The target was the aggregation promoting factor surface protein of Lactobacillus.

Target sequence: MYLPQNEDLSLLFTALYTAHSGISNSQYRKYYGRLSASERAAKLWIAKRESGYNYHARNGKYYGRFQLDSSYLHGNYSVANQERTADRYVKGRYGSWAAAKRFWLAHNLY

Starting antibody Fv, numbered sequentially along its heavy (H:) and light (L:) chains: VH: EVQLVESGGGLVQPKGSLKLSCAASGFTFSDYDMNWVRQAPGKGLEWVARIFDKSLSYVTYYADSVKDRFTISRDDSQSMLYLQMNNLKTEDTAMYYCVRDWFAYWGQGTSVTVSS VL: DIQMTQSPASLSASVGETVTITCRASGNIDYGLAWFQQKQGKSPQLLVYNADSLKDGVPSRFSGSGSGTQYSLKINSLQPEDFGSYYCQHDGSRRTTFGGGTKLEIK

Here is the predicted structure of the unmutated complex.
């Protein structure tokens, strides 16, 4: 059963997606397990707010788990590319996932 | 399609000033951080300056070689990026490129020659 | 600031050969490295992002690899259009650093 994928409904359907949905155990260890507890919590918080953890969420030019500008993904929508691109975007603009979450709380976007 | 078109280059004497412009089209300019990168004749690429978008309050950063002489600025309503260059030196002679944030989109460049 | 040491500075090779260009960072940059190609008289073009991901439209004979402080660009089976200059880049939050470049010339 397919559920609607848009920003108005994403919070209503986040219970159908978990942080482990659509990602292998080894990829989860690579992109989340190596983070400190506070960084991992902030990263997951943003992923939930942006898409409900959905690697296939679409909203105009924004795509995937972190709702990144699709031009940053260069046509590669794989889990690995989404995760590495998000890590780089956050480090480049905010310095850390914790800082990105603080920015989100102050501005309602990241 | 994303386009970045630089202008304003030319010949200028040492200690002179010049203002470069970059006209952007094909994307929502105000959503993106912007950069200037230069390349001296026969040399490598050198990043010059960055300006963040409005969401980070237009914060700017400069390479040490140009700090306090160059000023990057933007006009989001006109989709324009600028580089004001003051107190120019011969080592500022280069092709100057306008570059969008993640460096996938580059203009064609505008040439600046600083010579007596 | 992170310094990028790129080698070799120049390289001669024939069509059909395989070449490797290396880039060393002065500190750990994780996979935060890109590779650019610049043909004479043209603007640089992004080839590889995040150390090992090919930009859309880049031929599969290009590959990036590495982690930590050591990174490489490999070009298998060189074609005439591959000759030109190559640059690595680390884009930090405040500043961007390019390697010194590698001029790849036809032998």
């Amino acid at each position: 059963m397919y559920l609607p994928q848009n920003e108005d409904l994403s919070l209503l359907f986040t219970a159908l997606y978990t942080a482990h949905s659509g990602i292998s155990n080894s990829q989860y260890r690579k992109y989340y397990g190596r983070l400190s507890a506070s960084e991992r919590a902030a990263k997951l918080w943003i992923a939930k707010r942006e898409s409900g953890y959905n690697y296939h969420a679409r909203n105009g030019k924004y795509y995937g788990r972190f709702q990144l500008d699709s031009s940053y993904l260069h046509g590669n929508y794989s889990v690995a590319n989404q995760e590495r691109t998000a890590d780089r975007y956050v480090k480049g603009r905010y310095g850390s996932w914790a800082a990105a979450k603080r920015f989100w709380l102050a501005h309602n976007l990241y | 399609e994303v386009q970045l078109v630089e202008s304003g280059g030319g010949l200028v004497q040492p200690k002179g000033s010049l203002k470069l412009s970059c006209a952007a089209s094909g994307f929502t300019f105000s959503d993106y951080d912007m950069n200037w990168v230069r390349q001296a004749p026969g040399k490598g690429l050198e990043w010059v300056a960055r300006i963040f978008d409005k969401s980070l309050s237009y914060v700017t950063y400069y390479a040490d070689s140009v700090k306090d002489r160059f000023t990057i600025s933007r006009d989001d309503s006109q989709s324009m990026l600028y580089l004001q260059m003051n107190n120019l030196k011969t080592e500022d002679t280069a092709m100057y490129y306008c570059v969008r944030d993640w460096f996938a989109y580059w203009g064609q460049g505008t040439s600046v020659t600083v010579s007596s | 600031d992170i310094q990028m040491t790129q080698s070799p500075a120049s390289l001669s090779a024939s069509v059909g050969e395989t070449v490797t260009i290396t880039c060393r960072a002065s500190g750990n940059i994780d996979y935060g490295l890109a590779w650019f190609q610049q043909k004479q008289g043209k603007s640089p073009q992004l080839l590889v992002y995040n150390a090992d991901s090919l930009k859309d439209g880049v031929p599969s004979r290009f590959s990036g690899s590495g982690s930590g402080t050591q990174y490489s660009l490999k070009i298998n089976s060189l074609q005439p259009e591959d000759f030109g200059s190559y640059y690595c880049q680390h884009d930090g939050s405040r500043r961007t650093t390019f390697g010194g470049g590698t001029k790849l010339e036809i032998k």

All structures and binding outcomes here were computational estimates, and none was measured.

## Candidate 1: H:Y32K

The mutation was Y to K at position H:32 in CDR-H1, where the tyrosine hydrogen-bonded to target K61 and D69 and lay against D69 and Y72. The variant was predicted to perform worse than the template, which at this point was the starting design. It could not be placed reliably. Lysine probably lost the ring's packing while bringing a like charge near K61.

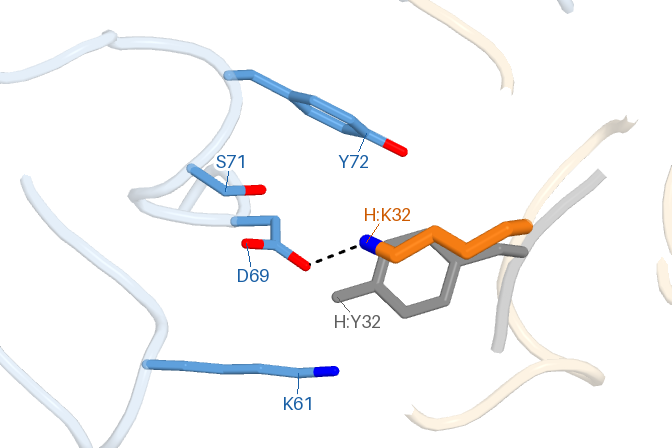
H:Y32K near K61, D69, S71 and Y72, with the old side chain gray, the new one orange and target residues blue. In every panel, a dashed line is a polar contact in that particular model; the description keeps to bonds found in a majority of the models.

## Candidate 2: L:Y49R

Y to R at position L:49 replaced a framework tyrosine that rested on H74 and N81 and hydrogen-bonded to N81 and the L73 backbone. The predicted interaction suffered, and no dependable pose emerged. A flexible, charged arginine may have been a poor substitute for a rigid ring.

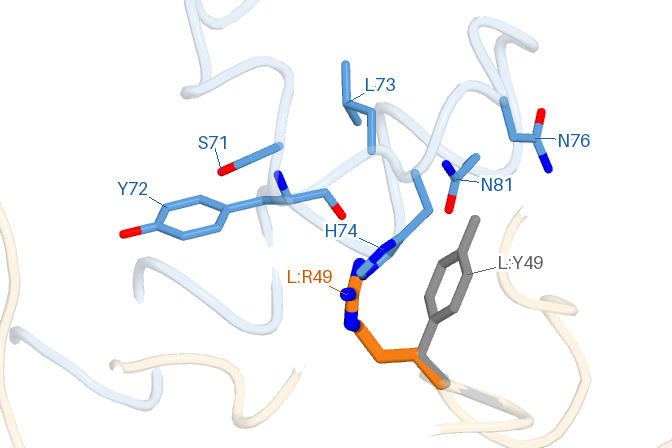
L:Y49R laid onto the template's pose, beside target L73, H74 and N81.

## Candidate 3: L:R94E

R to E at position L:94 reversed a CDR-L3 charge that had no stable target contact. The model suggested a looser binder than the template. Its placement was uncertain, and direct contacts did not explain the loss.

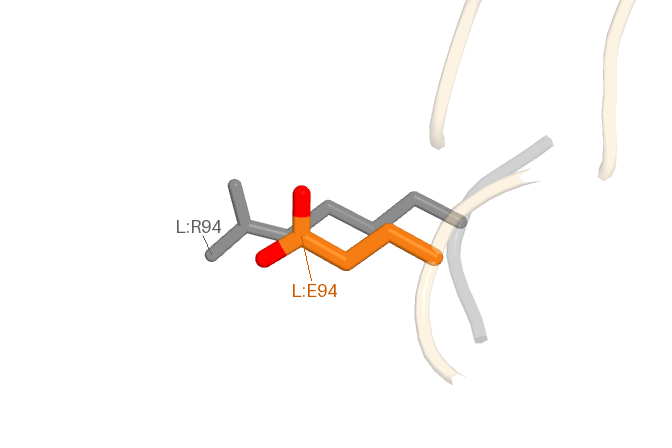
L:R94E, with no target residue close enough to draw.

## Candidate 4: L:L33I

L to I at position L:33 altered a CDR-L1 residue without lasting target contacts. Predicted performance fell below the template's, with no trustworthy pose. Contacts offered no explanation, although branching nearer the backbone might have disturbed the loop's support.

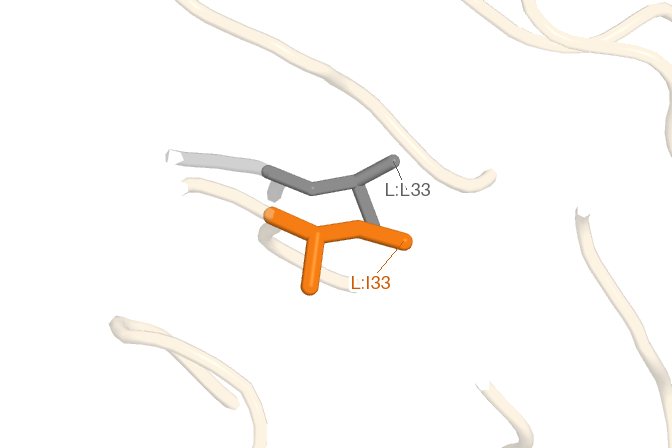
L:L33I, with no target residue within drawing range.

## Candidate 5: H:S55W, H:W102H, L:D91E

This candidate combined S to W at position H:55, W to H at H:102 and D to E at L:91. The serine had hydrogen-bonded to R93, the tryptophan had nestled against Y72, T85, R88 and Y89, and the aspartate had grazed R88. The computed interaction suffered. With the pose unresolved, no single mutation could be blamed.

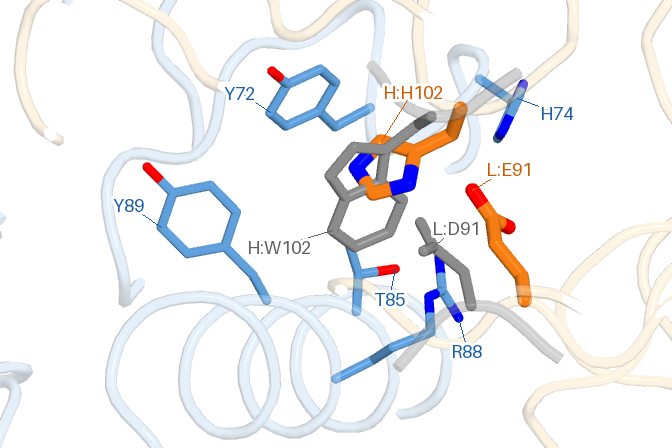
H:W102H and L:D91E near target Y72, T85, R88 and Y89.

## Candidate 6: L:G92W

G to W at position L:92 put a large ring in CDR-L3, where glycine had made no steady contact. The variant was predicted to bind far more tightly and became the template.

The indole lay against D87, R88 and K91, probably covering unused helix surface, since the long stems of arginine and lysine pack well against aromatic rings. Elsewhere, L:R94 gained a hydrogen bond to the R93 backbone, and L:Y49 lost contact with N81.

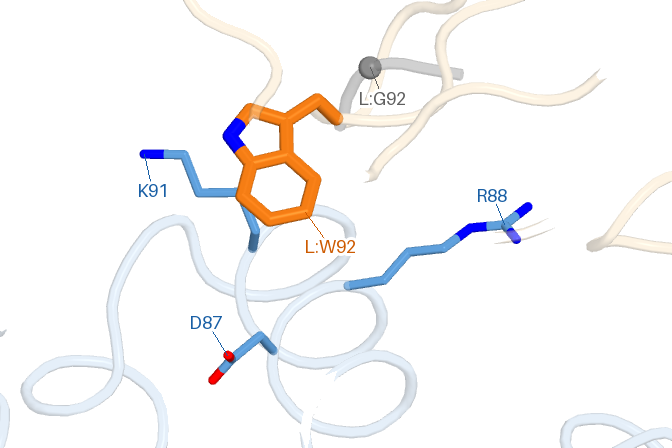
L:G92W beside target D87, R88 and K91.

## Candidate 7: H:L56G

L to G at position H:56 removed a CDR-H2 side chain that packed against R93 and F103. This candidate was predicted to perform far worse than the template and had no reliable pose. Glycine likely left a hydrophobic patch uncovered and may also have loosened the loop.

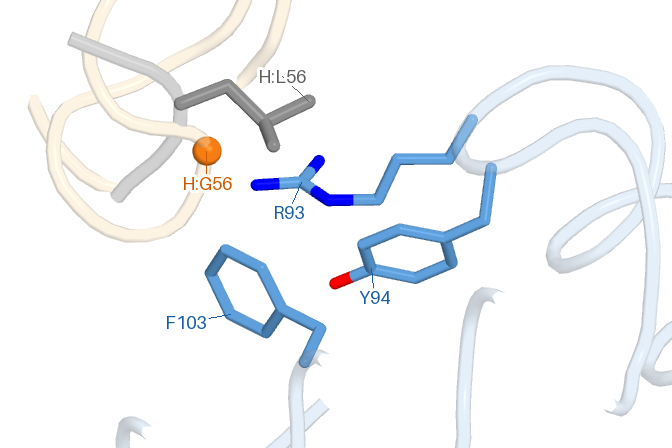
H:L56G near target R93, Y94 and F103.

## Candidate 8: L:Y31N

Y to N at position L:31 replaced a CDR-L1 ring resting on target Y31 and R84. The modelled interaction suffered. Asparagine only brushed R84, apparently too small to cover the same surface. Nearby, L:Y49 took over a hydrogen bond to N81 from L:N50, whose backbone bonded to R84.

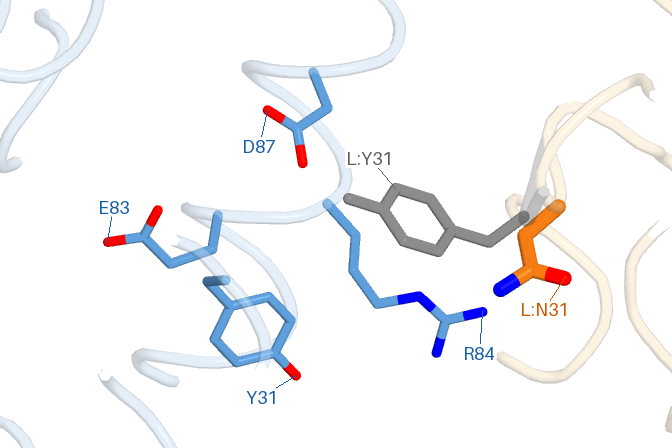
L:Y31N near target Y31, R84 and D87.

## Candidate 9: L:Y31W

Y to W at position L:31 exchanged the same tyrosine, which lay on target Y31 and R84. The prediction was a tighter binder, and it became the template.

Tryptophan kept those contacts, extended to K30 and D87, and hydrogen-bonded to D87, while the L:N50 backbone bonded to R84. The order of asparagine, tyrosine and tryptophan suggested that this site rewarded broad aromatic coverage.

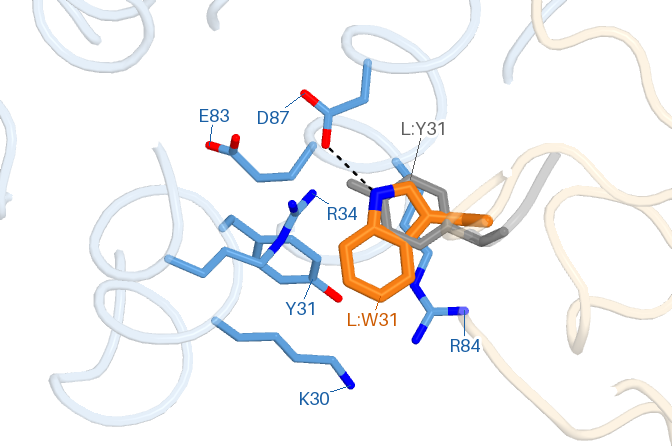
L:Y31W among target K30, Y31, R34, R84 and D87.

## Candidate 10: H:D53Y, H:L56S, H:R100H

The mutations were D to Y at position H:53, L to S at H:56 and R to H at H:100. The original residues had supplied, respectively, a salt bridge to R93, packing on R93 and F103, and a hydrogen bond to S71. Predicted performance was far below the template's, and the pose was undetermined. Losing the leucine was a plausible contributor, given candidate 7, but the effects could not be separated.

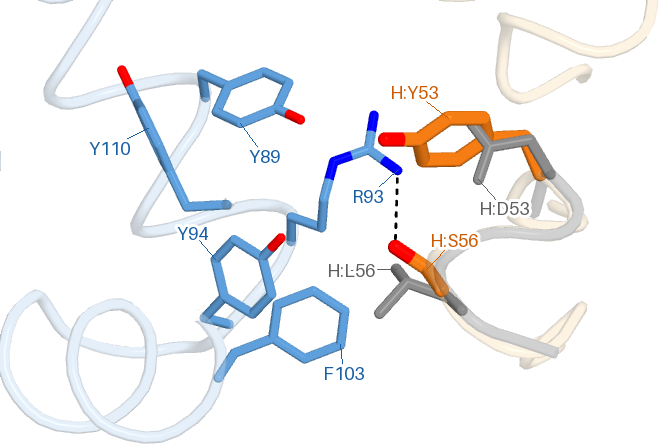
H:L56S and H:D53Y near target R93, Y94 and F103.

## Candidate 11: H:W102E

W to E at position H:102 replaced the CDR-H3 ring contacting Y72, T85, R88 and Y89. The predicted interaction was essentially unaffected, so the template stayed.

Glutamate still touched Y72 and formed a salt bridge with R88, to which L:N50 also gained a hydrogen bond. However, L:D91 lost its own bridge to R88, and H:D101 stopped packing on Y72. The new polar contacts seemed to roughly offset the losses.

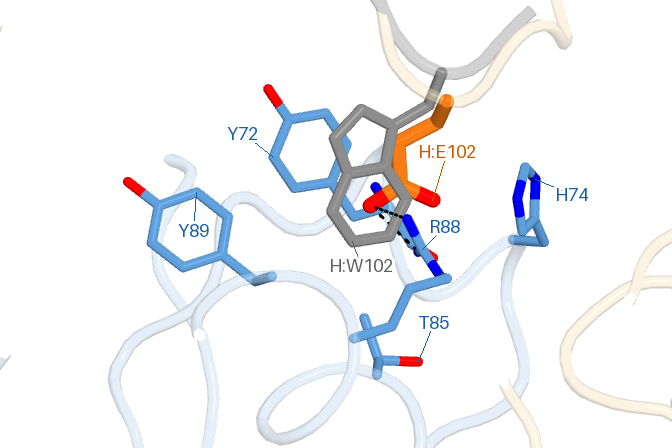
H:W102E near target Y72, T85, R88 and Y89.

## Candidate 12: H:S55P, H:D101Y, H:W102M

This candidate joined S to P at position H:55, D to Y at H:101 and W to M at H:102. The serine had hydrogen-bonded to R93, the aspartate had bonded to and packed on Y72, and the tryptophan had touched Y72, T85, R88 and Y89. The model indicated tighter binding, and all these mutations entered the template.

H:P55 rested on F103, H:Y101 on Y72, and H:M102 on Y72 and R88, while L:N50 gained a hydrogen bond to R88. Nonpolar packing on the target's aromatic rings may have outweighed the lost hydrogen bonds, though no mutation could be credited individually.

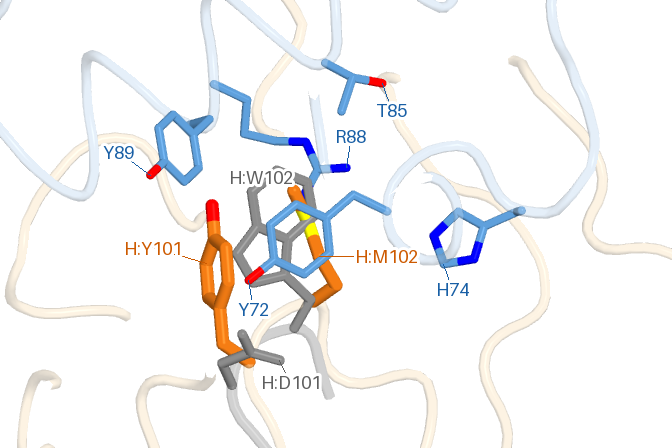
H:W102M and H:D101Y near target Y72 and R88.

## Candidate 13: H:R50Q

R to Q at position H:50 changed a CDR-H2 residue that only skimmed G92. The variant was predicted to perform on par with the template and was not kept. Glutamine made no stable contact, suggesting that this position contributed little.

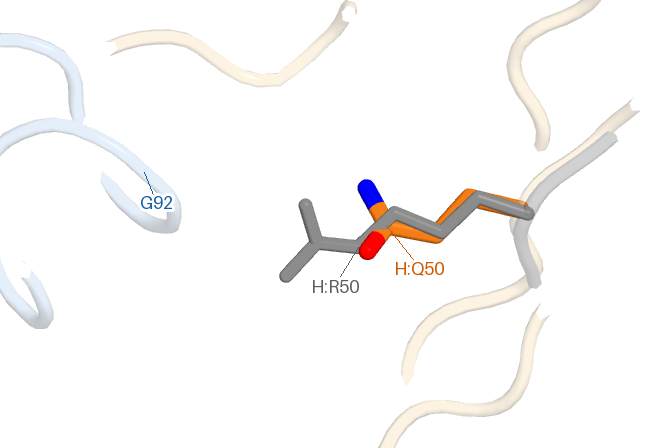
H:R50Q near target G92.

## Candidate 14: L:S53E

S to E at position L:53 lengthened a CDR-L2 side chain in marginal contact with N76. The computed interaction was about unchanged, and the template stood. Glutamate hydrogen-bonded to N76, but such a bond at the interface's edge may merely have replaced one to water.

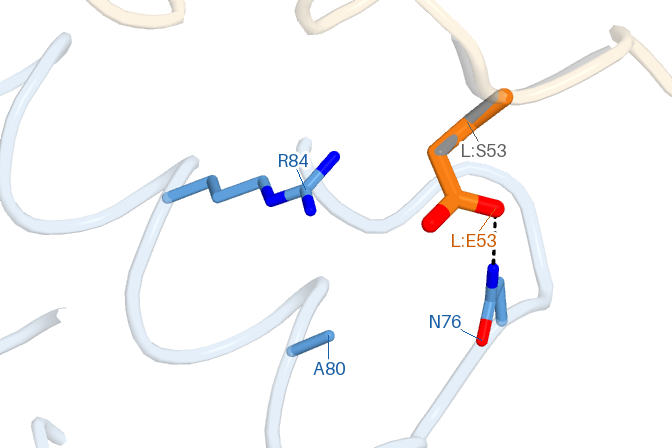
L:S53E near target N76, A80 and R84.

## Candidate 15: H:F52M

F to M at position H:52 replaced a CDR-H2 ring lying against R93. Predicted binding was on par with the template, which was retained.

Methionine made only glancing contact with G92 and R93. H:L56 reached Y94 and H:M102 reached Y89, while L:R94 moved its hydrogen bond from the R93 backbone to that of Y94, and L:D91 lost its bridge to R88. These shifts apparently cancelled out.

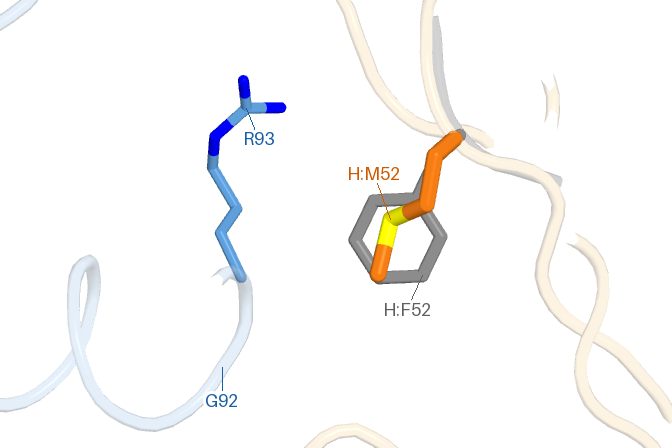
H:F52M near target G92 and R93.

## The resulting design

Candidate 12 was the best overall, carrying L:G92W, L:Y31W, H:S55P, H:D101Y and H:W102M. Its interface was modelled with confidence, and it was predicted to bind far better than the starting design.

Final sequence: VH: EVQLVESGGGLVQPKGSLKLSCAASGFTFSDYDMNWVRQAPGKGLEWVARIFDKPLSYVTYYADSVKDRFTISRDDSQSMLYLQMNNLKTEDTAMYYCVRYMFAYWGQGTSVTVSS VL: DIQMTQSPASLSASVGETVTITCRASGNIDWGLAWFQQKQGKSPQLLVYNADSLKDGVPSRFSGSGSGTQYSLKINSLQPEDFGSYYCQHDWSRRTTFGGGTKLEIK

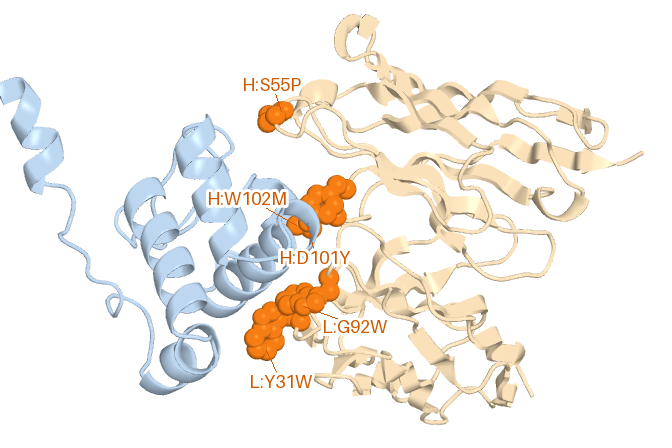
The final complex, with the target pale blue, the binder pale orange and the mutated side chains as orange spheres.

The predictions favored large aromatics against the target's helices: tryptophan at L:92 over D87, R88 and K91, and at L:31 over K30, Y31, R84 and D87. They also favored keeping leucine at H:56 against R93 and F103, and tyrosines at H:32, by K61, D69 and Y72, and at L:49, by H74. H:P55, H:Y101 and H:M102 were supported only as a set, and H:102 also tolerated glutamate.

Aspartates met the target's basic residues in the final model, though none was tested alone: H:D31 paired with K61, H:D33 and H:D53 with R93, L:D30 with R34, L:D52 with R84, and L:D91 with R88.

The predictions argued against shrinking L:31 or H:56, putting positive charges in place of the H:32 and L:49 tyrosines, and assuming that residues without steady contacts, such as L:L33 and the original L:R94, were free to change. The mutations tried at H:50, H:52 and L:53 brought no predicted gain.